# Fitting a minibinder to a red algal cytochrome b5 domain

A phenylalanine sits on a helix of a cytochrome b5 heme-binding domain-containing protein from Rhodophyta, the red algae. With nearby leucines, a glutamine and several charged residues, it formed the site for a 66-residue, three-helix minibinder.

Target sequence, possibly one domain of the protein: MKVSSARAGKVPLKPGFSQLDWLRKKSTKIPPRPRNILLEELREHSSVGNAWTAVRGKVYDISHYLDYHPGGGPYLMMAAGKDATALFDKYHSWVNIEFMLDRMVIGTLVGNHT

Starting binder: GADALAAMVLRFIGRQSKDPDEMLAMFDSFFDQLEGDALPEDDKREVAEARRQVSAALHAYKRRVQ

Computed backbone of the complex, before any changes:
């Protein structure tokens, strides 16, 4: 059927790390109380095991999702420590980030207000 | 199970939109993504059943609002 397109942007599935497995895992998480997060603080969270990103003004902790991301953890780490809104909009993610990470919101990105 | 998955997806879609055509597009995107994984047979059946449940709910909603 769609042999070549079935592999576009996807990494081979590791057993137990399907997107369905992620949905089961995230359903057990209790989100922290949201707070304001400055860009400077966001930038401090750019490493494996301690990675945040911002999409459309919301800051997400992506650390636990890396192994479940269909494009692979290293690809998702391109968004770590930064406002990745343009990155996600440009590539029209086949994963709805807002749905997959709805339990991982830790705050609102606040910028340099003048 | 399938019931829990369907409920999760319907709650999310209902928060995002009230336009049935937009809801159906979101529905297809979510389930195409899940079915794109190489799942064990039990998980494939769970996803397929949830997809049927959400599809039925969204099409019933579309008939009521049109």
């Amino acid at each position: 059927m769609k042999v070549s397109s079935a592999r576009a942007g996807k990494v081979p599935l590791k057993p137990g790390f399907s997107q369905l497995d992620w949905l089961r895992k995230k359903s057990t998480k209790i989100p922290p109380r949201p707070r304001n997060i400055l860009l400077e603080e966001l930038r401090e969270h750019s490493s494996v095991g301690n990675a945040w990103t911002a999409v459309r003004g919301k800051v997400y902790d992506i650390s636990h999702y890396l192994d479940y991301h269909p494009g692979g953890g290293p690809y998702l780490m391109m968004a770590a420590g930064k406002d990745a809104t343009a990155l996600f909009d440009k590539y029209h993610s086949w994963v709805n980030i807002e749905f997959m990470l709805d339990r991982m919101v830790i705050g609102t990105l606040v910028g340099n207000h003048t | 199970g399938a019931d829990a998955l369907a409920a999760m997806v319907l709650r999310f879609i209902g928060r995002q939109s009230k336009d049935p055509d937009e809801m159906l597009a979101m529905f297809d995107s979510f389930f195409d993504q899940l079915e794109g994984d190489a799942l064990p047979e039990d998980d494939k059946r769970e996803v397929a059943e949830a997809r049927r449940q959400v599809s039925a709910a969204l099409h019933a909603y579309k008939r009521r609002v049109q």

All structures and outcomes here were computed, and none was tested by experiment. Each trial changed the best binder so far, the incumbent, and was compared with it.

At the start, the binder's first two helices met that phenylalanine, the target's F99. Its second helix and the following loop contacted target Q19, while its third helix faced target L20 and R24.

## 1. L34W

The binder's L34, on helix 2, rested against target Q19 and L23. With tryptophan there, the predicted effect was strongly negative. No reliable binding pose emerged, perhaps because the double ring could not fit a space shaped for leucine.

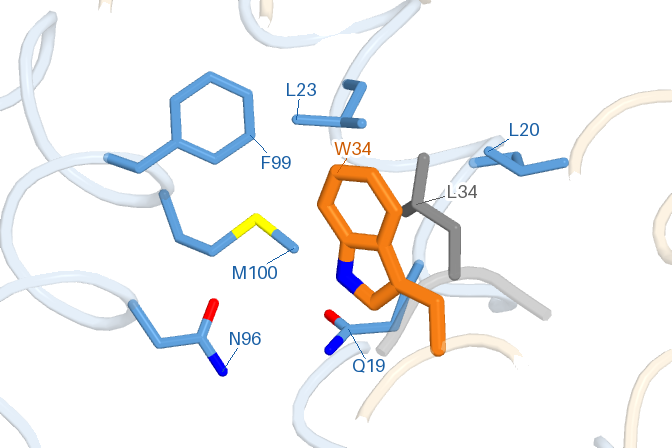
L34W near target Q19, L20 and L23, with the old side chain gray, the new one orange and target residues blue. Each close-up shows one of several predicted models, with close polar atoms joined by dashes; the discussion ignores those that don't recur across predictions.

## 2. Q33H/E46Q

The binder's Q33, on helix 2, hydrogen-bonded to target Q19, and its E46, on helix 3, formed a salt bridge with target R24. The pair of changes underperformed badly in silico, leaving the complex uncertain. Glutamine lacks the charge for that bridge and histidine has different hydrogen-bonding geometry, so either could have been responsible.

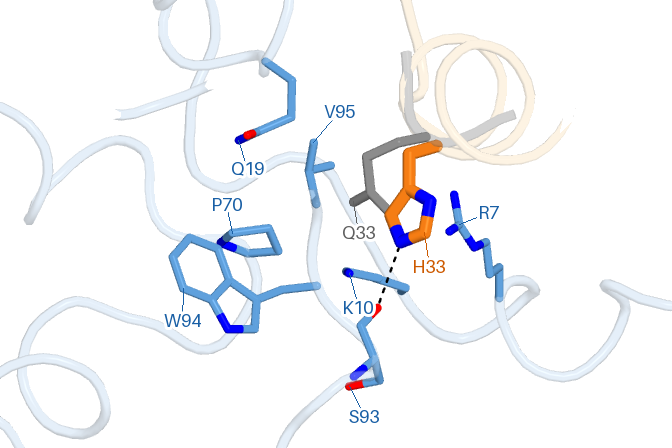
Q33H with target Q19, P70, W94 and V95.

## 3. L34M

Methionine replaced the binder's leucine against target Q19 and L23. The predicted effect was heavily negative, and the binder could not be placed with confidence. Since methionine is hydrophobic and similar in size, leucine's branched shape may have mattered.

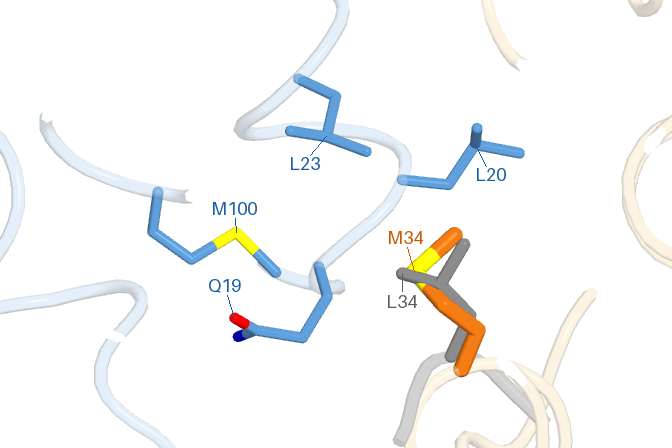
L34M beside target Q19, L20, L23 and M100.

## 4. D43E

On helix 3, the binder's D43 touched target L20 and paired with R24, close to the like charge of target D21. Glutamate underperformed by a wide margin in silico and gave no dependable pose. An extra carbon may have moved the acid away from the arginine or toward the repelling aspartate.

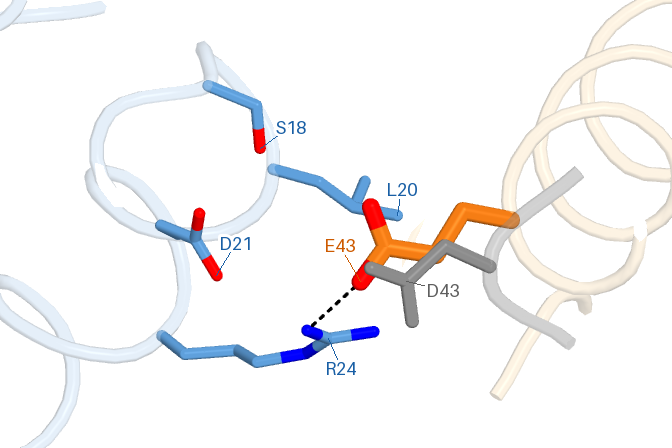
D43E among target L20, D21 and R24.

## 5. F12D/L34P

The binder's F12, on helix 1, lay against target E98 and F99, while its L34 met target Q19 and L23. Together the changes had a large negative predicted effect, with no convincing complex. Aspartate would put an acid near target E98, and proline can disrupt a helix, but their effects could not be separated.

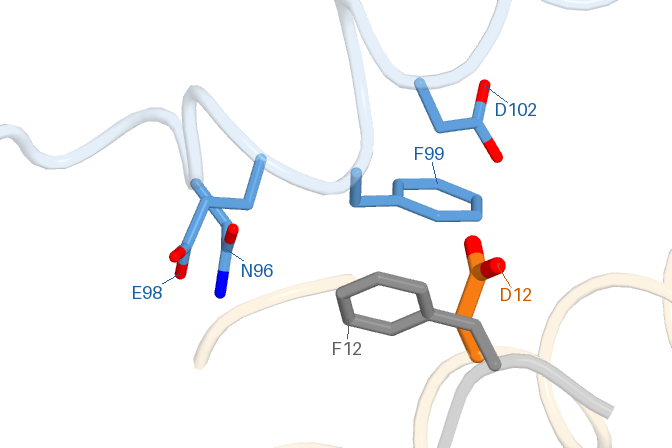
F12D laid onto the earlier design's pose, near target E98, F99 and D102.

## 6. M8Y/F12M

Both positions lay on helix 1, where the binder's M8 touched target L23 and F99, and its F12 touched target E98 and F99. This variant fell far short of the incumbent in silico, and its placement was unresolved. Moving the aromatic ring one turn along the helix may have spoiled the fit around target F99, though either change alone might have done so.

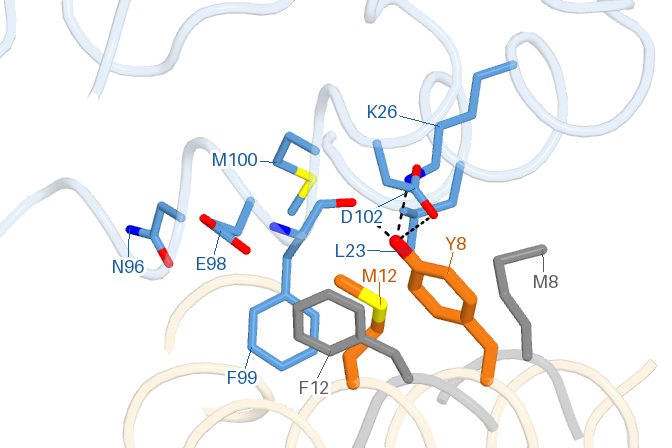
M8Y/F12M with target L23, E98 and F99.

## 7. D37Y

From the loop after helix 2, the binder's D37 formed a salt bridge with target K10, touched S18, and hydrogen-bonded to both the backbone and side chain of Q19. Tyrosine's predicted effect was sharply negative. No trustworthy pose remained, plausibly because a bulky neutral ring could not replace a compact acid in that polar network.

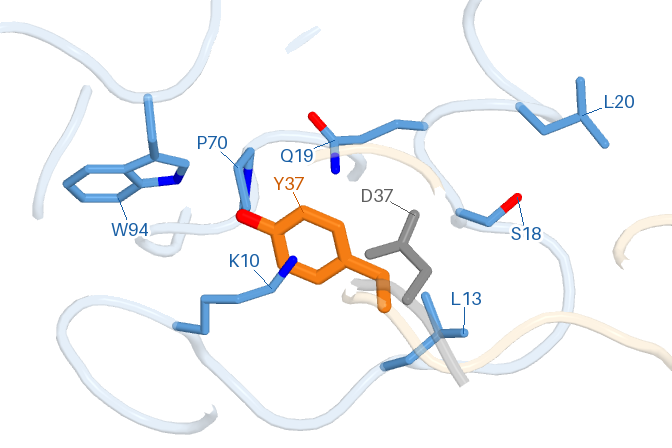
D37Y laid onto the earlier design's pose, near target K10, S18 and Q19.

## 8. F30E

The binder's F30, on helix 2, sat against target N96 and F99. Glutamate underperformed severely in silico, yielding no credible arrangement of the two proteins. A charge was probably a poor substitute for nonpolar surface beside the target's aromatic ring.

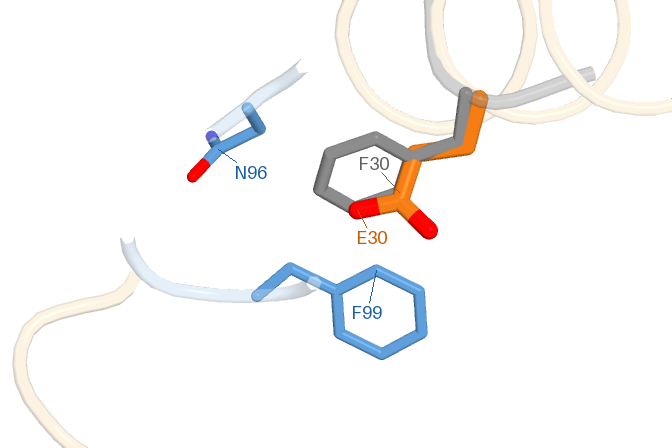
F30E laid onto the earlier design's pose, beside target N96 and F99.

## 9. F12L

Leucine took the place of the binder's ring against target E98 and F99. The predicted effect was negative. L12 kept target F99 and touched D102 instead of E98. Elsewhere, binder M8 lost target L23, and binder Q33 lost its backbone hydrogen bond to target Q19. The smaller side chain may have let the binder shift.

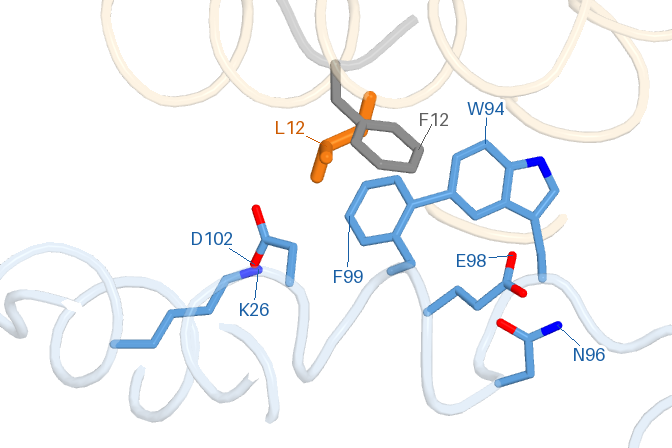
F12L with target E98, F99 and D102.

## 10. V9I

The binder's V9, on helix 1, only grazed target F99. Isoleucine outperformed it in silico, and V9I joined the incumbent. I9 packed against the ring, suggesting that one added carbon closed a gap. That apparently outweighed the loss of binder Q33's backbone hydrogen bond to target Q19.

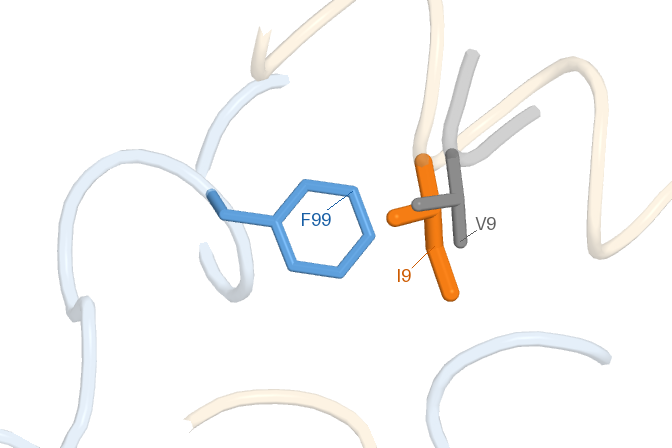
V9I next to target F99.

## 11. Q16N/Q33S

The binder's Q16, on helix 1, had no lasting target contact, while its Q33 hydrogen-bonded to target Q19 and touched V95. The predicted effect was positive, and both changes were kept.

N16 also made no consistent contact. S33 gave up the packing but bonded to target Q19 through both backbone and side chain, and binder D37 gained a hydrogen bond to the same glutamine. A small hydroxyl may have suited this network, although neither change was tried alone.

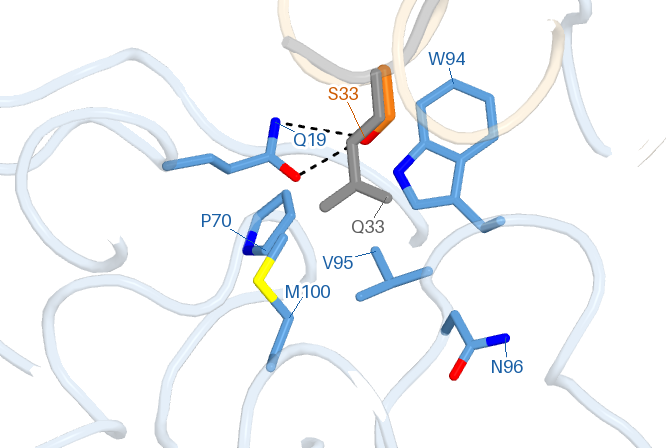
Q33S with target Q19, V95 and N96.

## 12. L34F

Phenylalanine was substituted for the binder's L34, which still met target Q19 and L23. In silico it underperformed greatly, without a well-defined pose. Alongside the tryptophan and methionine results, this suggested that the position needed leucine's shape as well as its hydrophobicity.

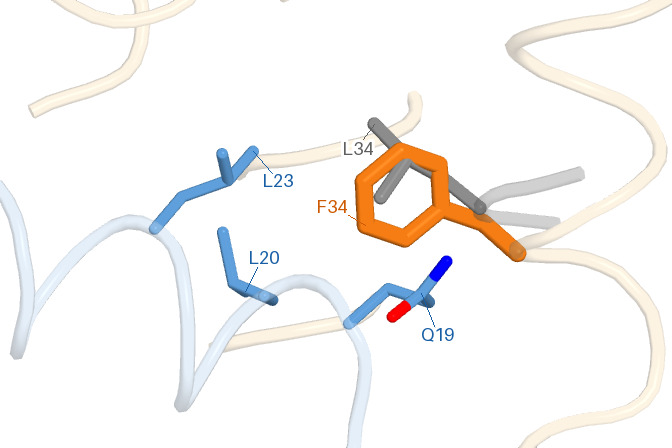
L34F beside target Q19, L20 and L23.

## 13. I9R

The binder's I9 packed against target F99. Arginine there had a strongly negative predicted effect. R9 still touched the ring, but binder L5 lost target L20 and binder M8 lost target L23. Accommodating a long, charged side chain may have displaced helix 1.

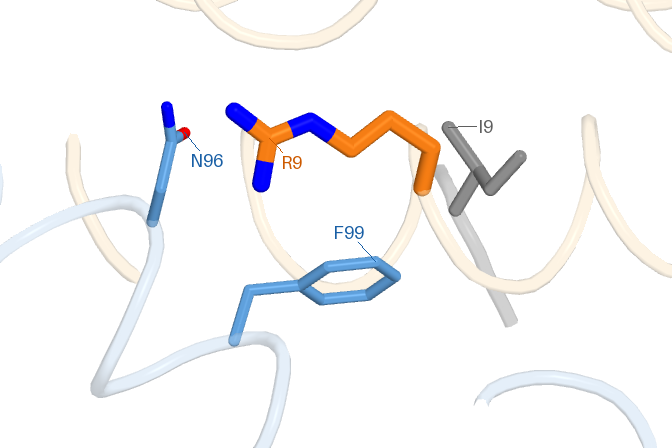
I9R near target N96 and F99.

## 14. F30I

The binder's F30 contacted target N96 and F99. The isoleucine variant outperformed the incumbent in silico and replaced it. I30 kept target F99 and traded N96 for V95. A branched hydrocarbon with two nonpolar partners was probably a better match, which also fitted the earlier result with glutamate.

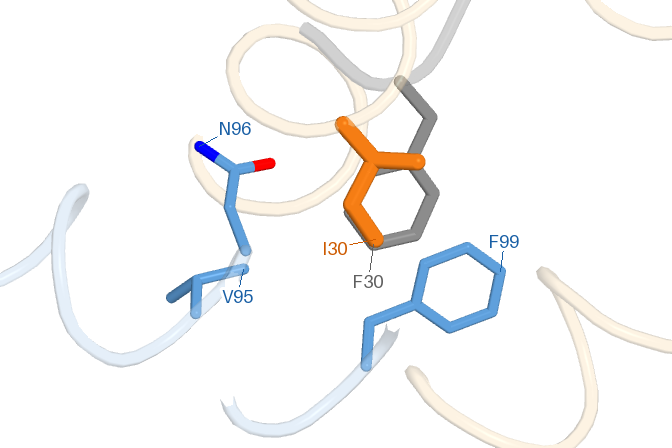
F30I with target V95, N96 and F99.

## 15. S33E

The binder's S33 made two hydrogen bonds with target Q19. For glutamate, the predicted effect was negative. E33 merely rested on the glutamine, and binder D37 lost a hydrogen bond and its packing there too. A longer acid so near D37 may have unsettled both residues.

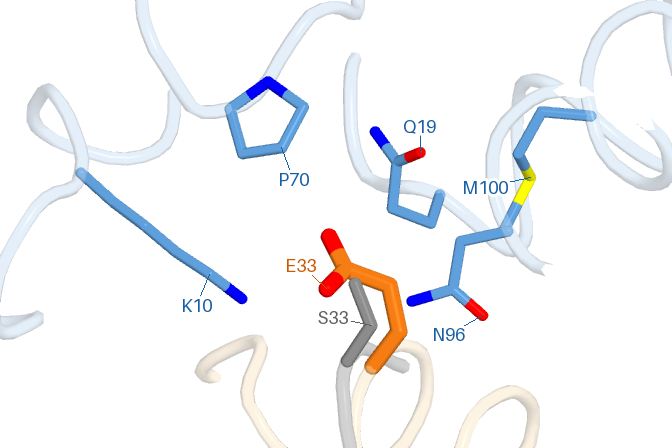
S33E near target K10, Q19 and P70.

## 16. A25L/L34E

On helix 2, the binder's A25 made no regular target contact, whereas its L34 lay against target Q19 and L23. The combination underperformed markedly in silico, and no pose could be trusted. Placing a charge against target L23 was the likelier cause, but A25L could not be ruled out.

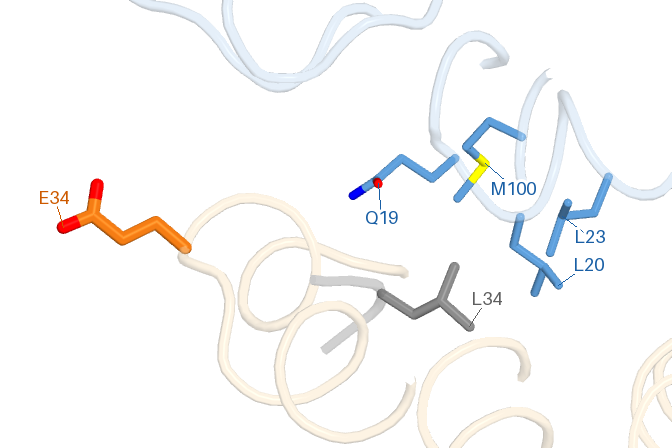
L34E laid onto the earlier design's pose, near target Q19, L20 and L23.

## 17. L5P

Early in helix 1, the binder's L5 packed against target L20. Proline produced a large negative predicted effect. P5 only brushed target L20 and L23. Binder E46 gained contact with target L20, but binder S33 and D37 lost hydrogen bonds to target Q19. Reduced packing or a distorted helix may have shifted the whole interface.

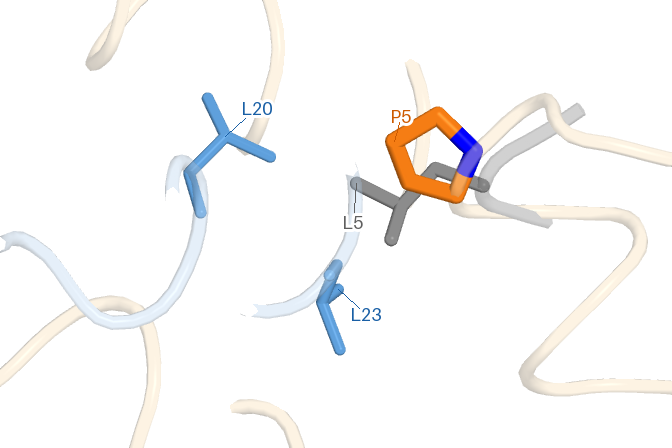
L5P beside target L20 and L23.

## 18. L39M/E46R

The binder's loop residue L39 skimmed target L13 and S18, and its E46 paired with target R24. This variant substantially underperformed in silico. M39 only grazed target S18, while R46 set one positive charge near another. Binder L34 gained target M100, but binder S33 lost both bonds to target Q19, and binder D37 lost target S18. Repulsion was a plausible cause, though the charge reversal was not isolated.

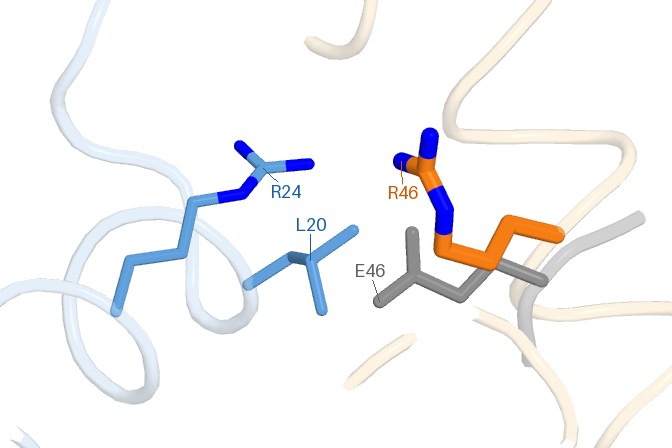
E46R with target L20 and R24.

## 19. D37L

The binder's D37 touched target S18 and Q19, hydrogen-bonding to the glutamine's backbone and side chain. With leucine, the predicted effect was steeply negative, and the binder had no reliable placement. Leucine's side chain cannot form hydrogen bonds, so, as with tyrosine, losing the compact acid probably mattered.

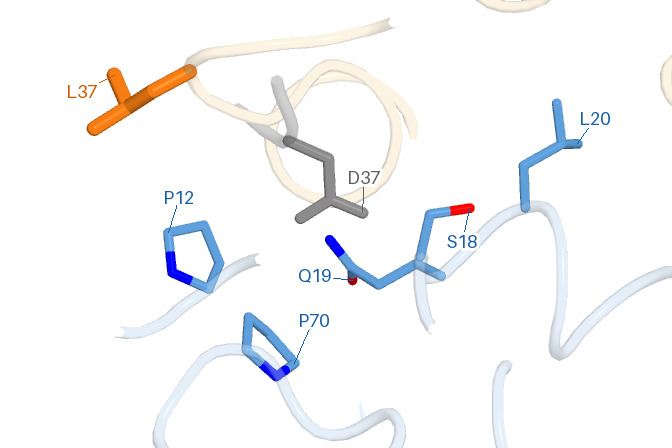
D37L laid onto the earlier design's pose, near target S18, Q19 and L20.

## What this target wants

The best design came from trial 14 and carried V9I/Q16N/F30I/Q33S. It far outperformed the starting binder in silico, with a confidently predicted interface.

Final binder: GADALAAMILRFIGRNSKDPDEMLAMFDSIFDSLEGDALPEDDKREVAEARRQVSAALHAYKRRVQ

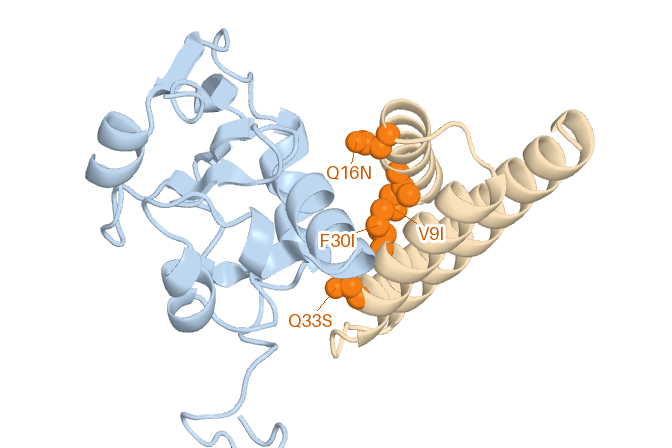
The final complex, with the target pale blue, the binder pale orange and side chains that differ from the start as orange spheres.

The predictions favored nonpolar side chains around target F99, supplied by binder M8, I9, F12 and I30. Isoleucine was preferred at 9 and 30, and phenylalanine over leucine at 12. On the target's leucines, binder L5 and V47 covered L20, while M8 and L34 covered L23. Every variant that replaced L34 did much worse. Binder M26 also packed against target V95, and S29 hydrogen-bonded to target N96, though neither was varied.

At target Q19, the predictions favored short hydrogen-bonding partners, binder S33 and D37. At target R24 they favored keeping both of the binder's acids, aspartate at 43 and, on less direct evidence, glutamate at 46.

They disfavored charges at binder positions 9 and 30, glutamate at 33 or 43, leucine or tyrosine at 37, proline at 5, and probably a positive charge facing target R24.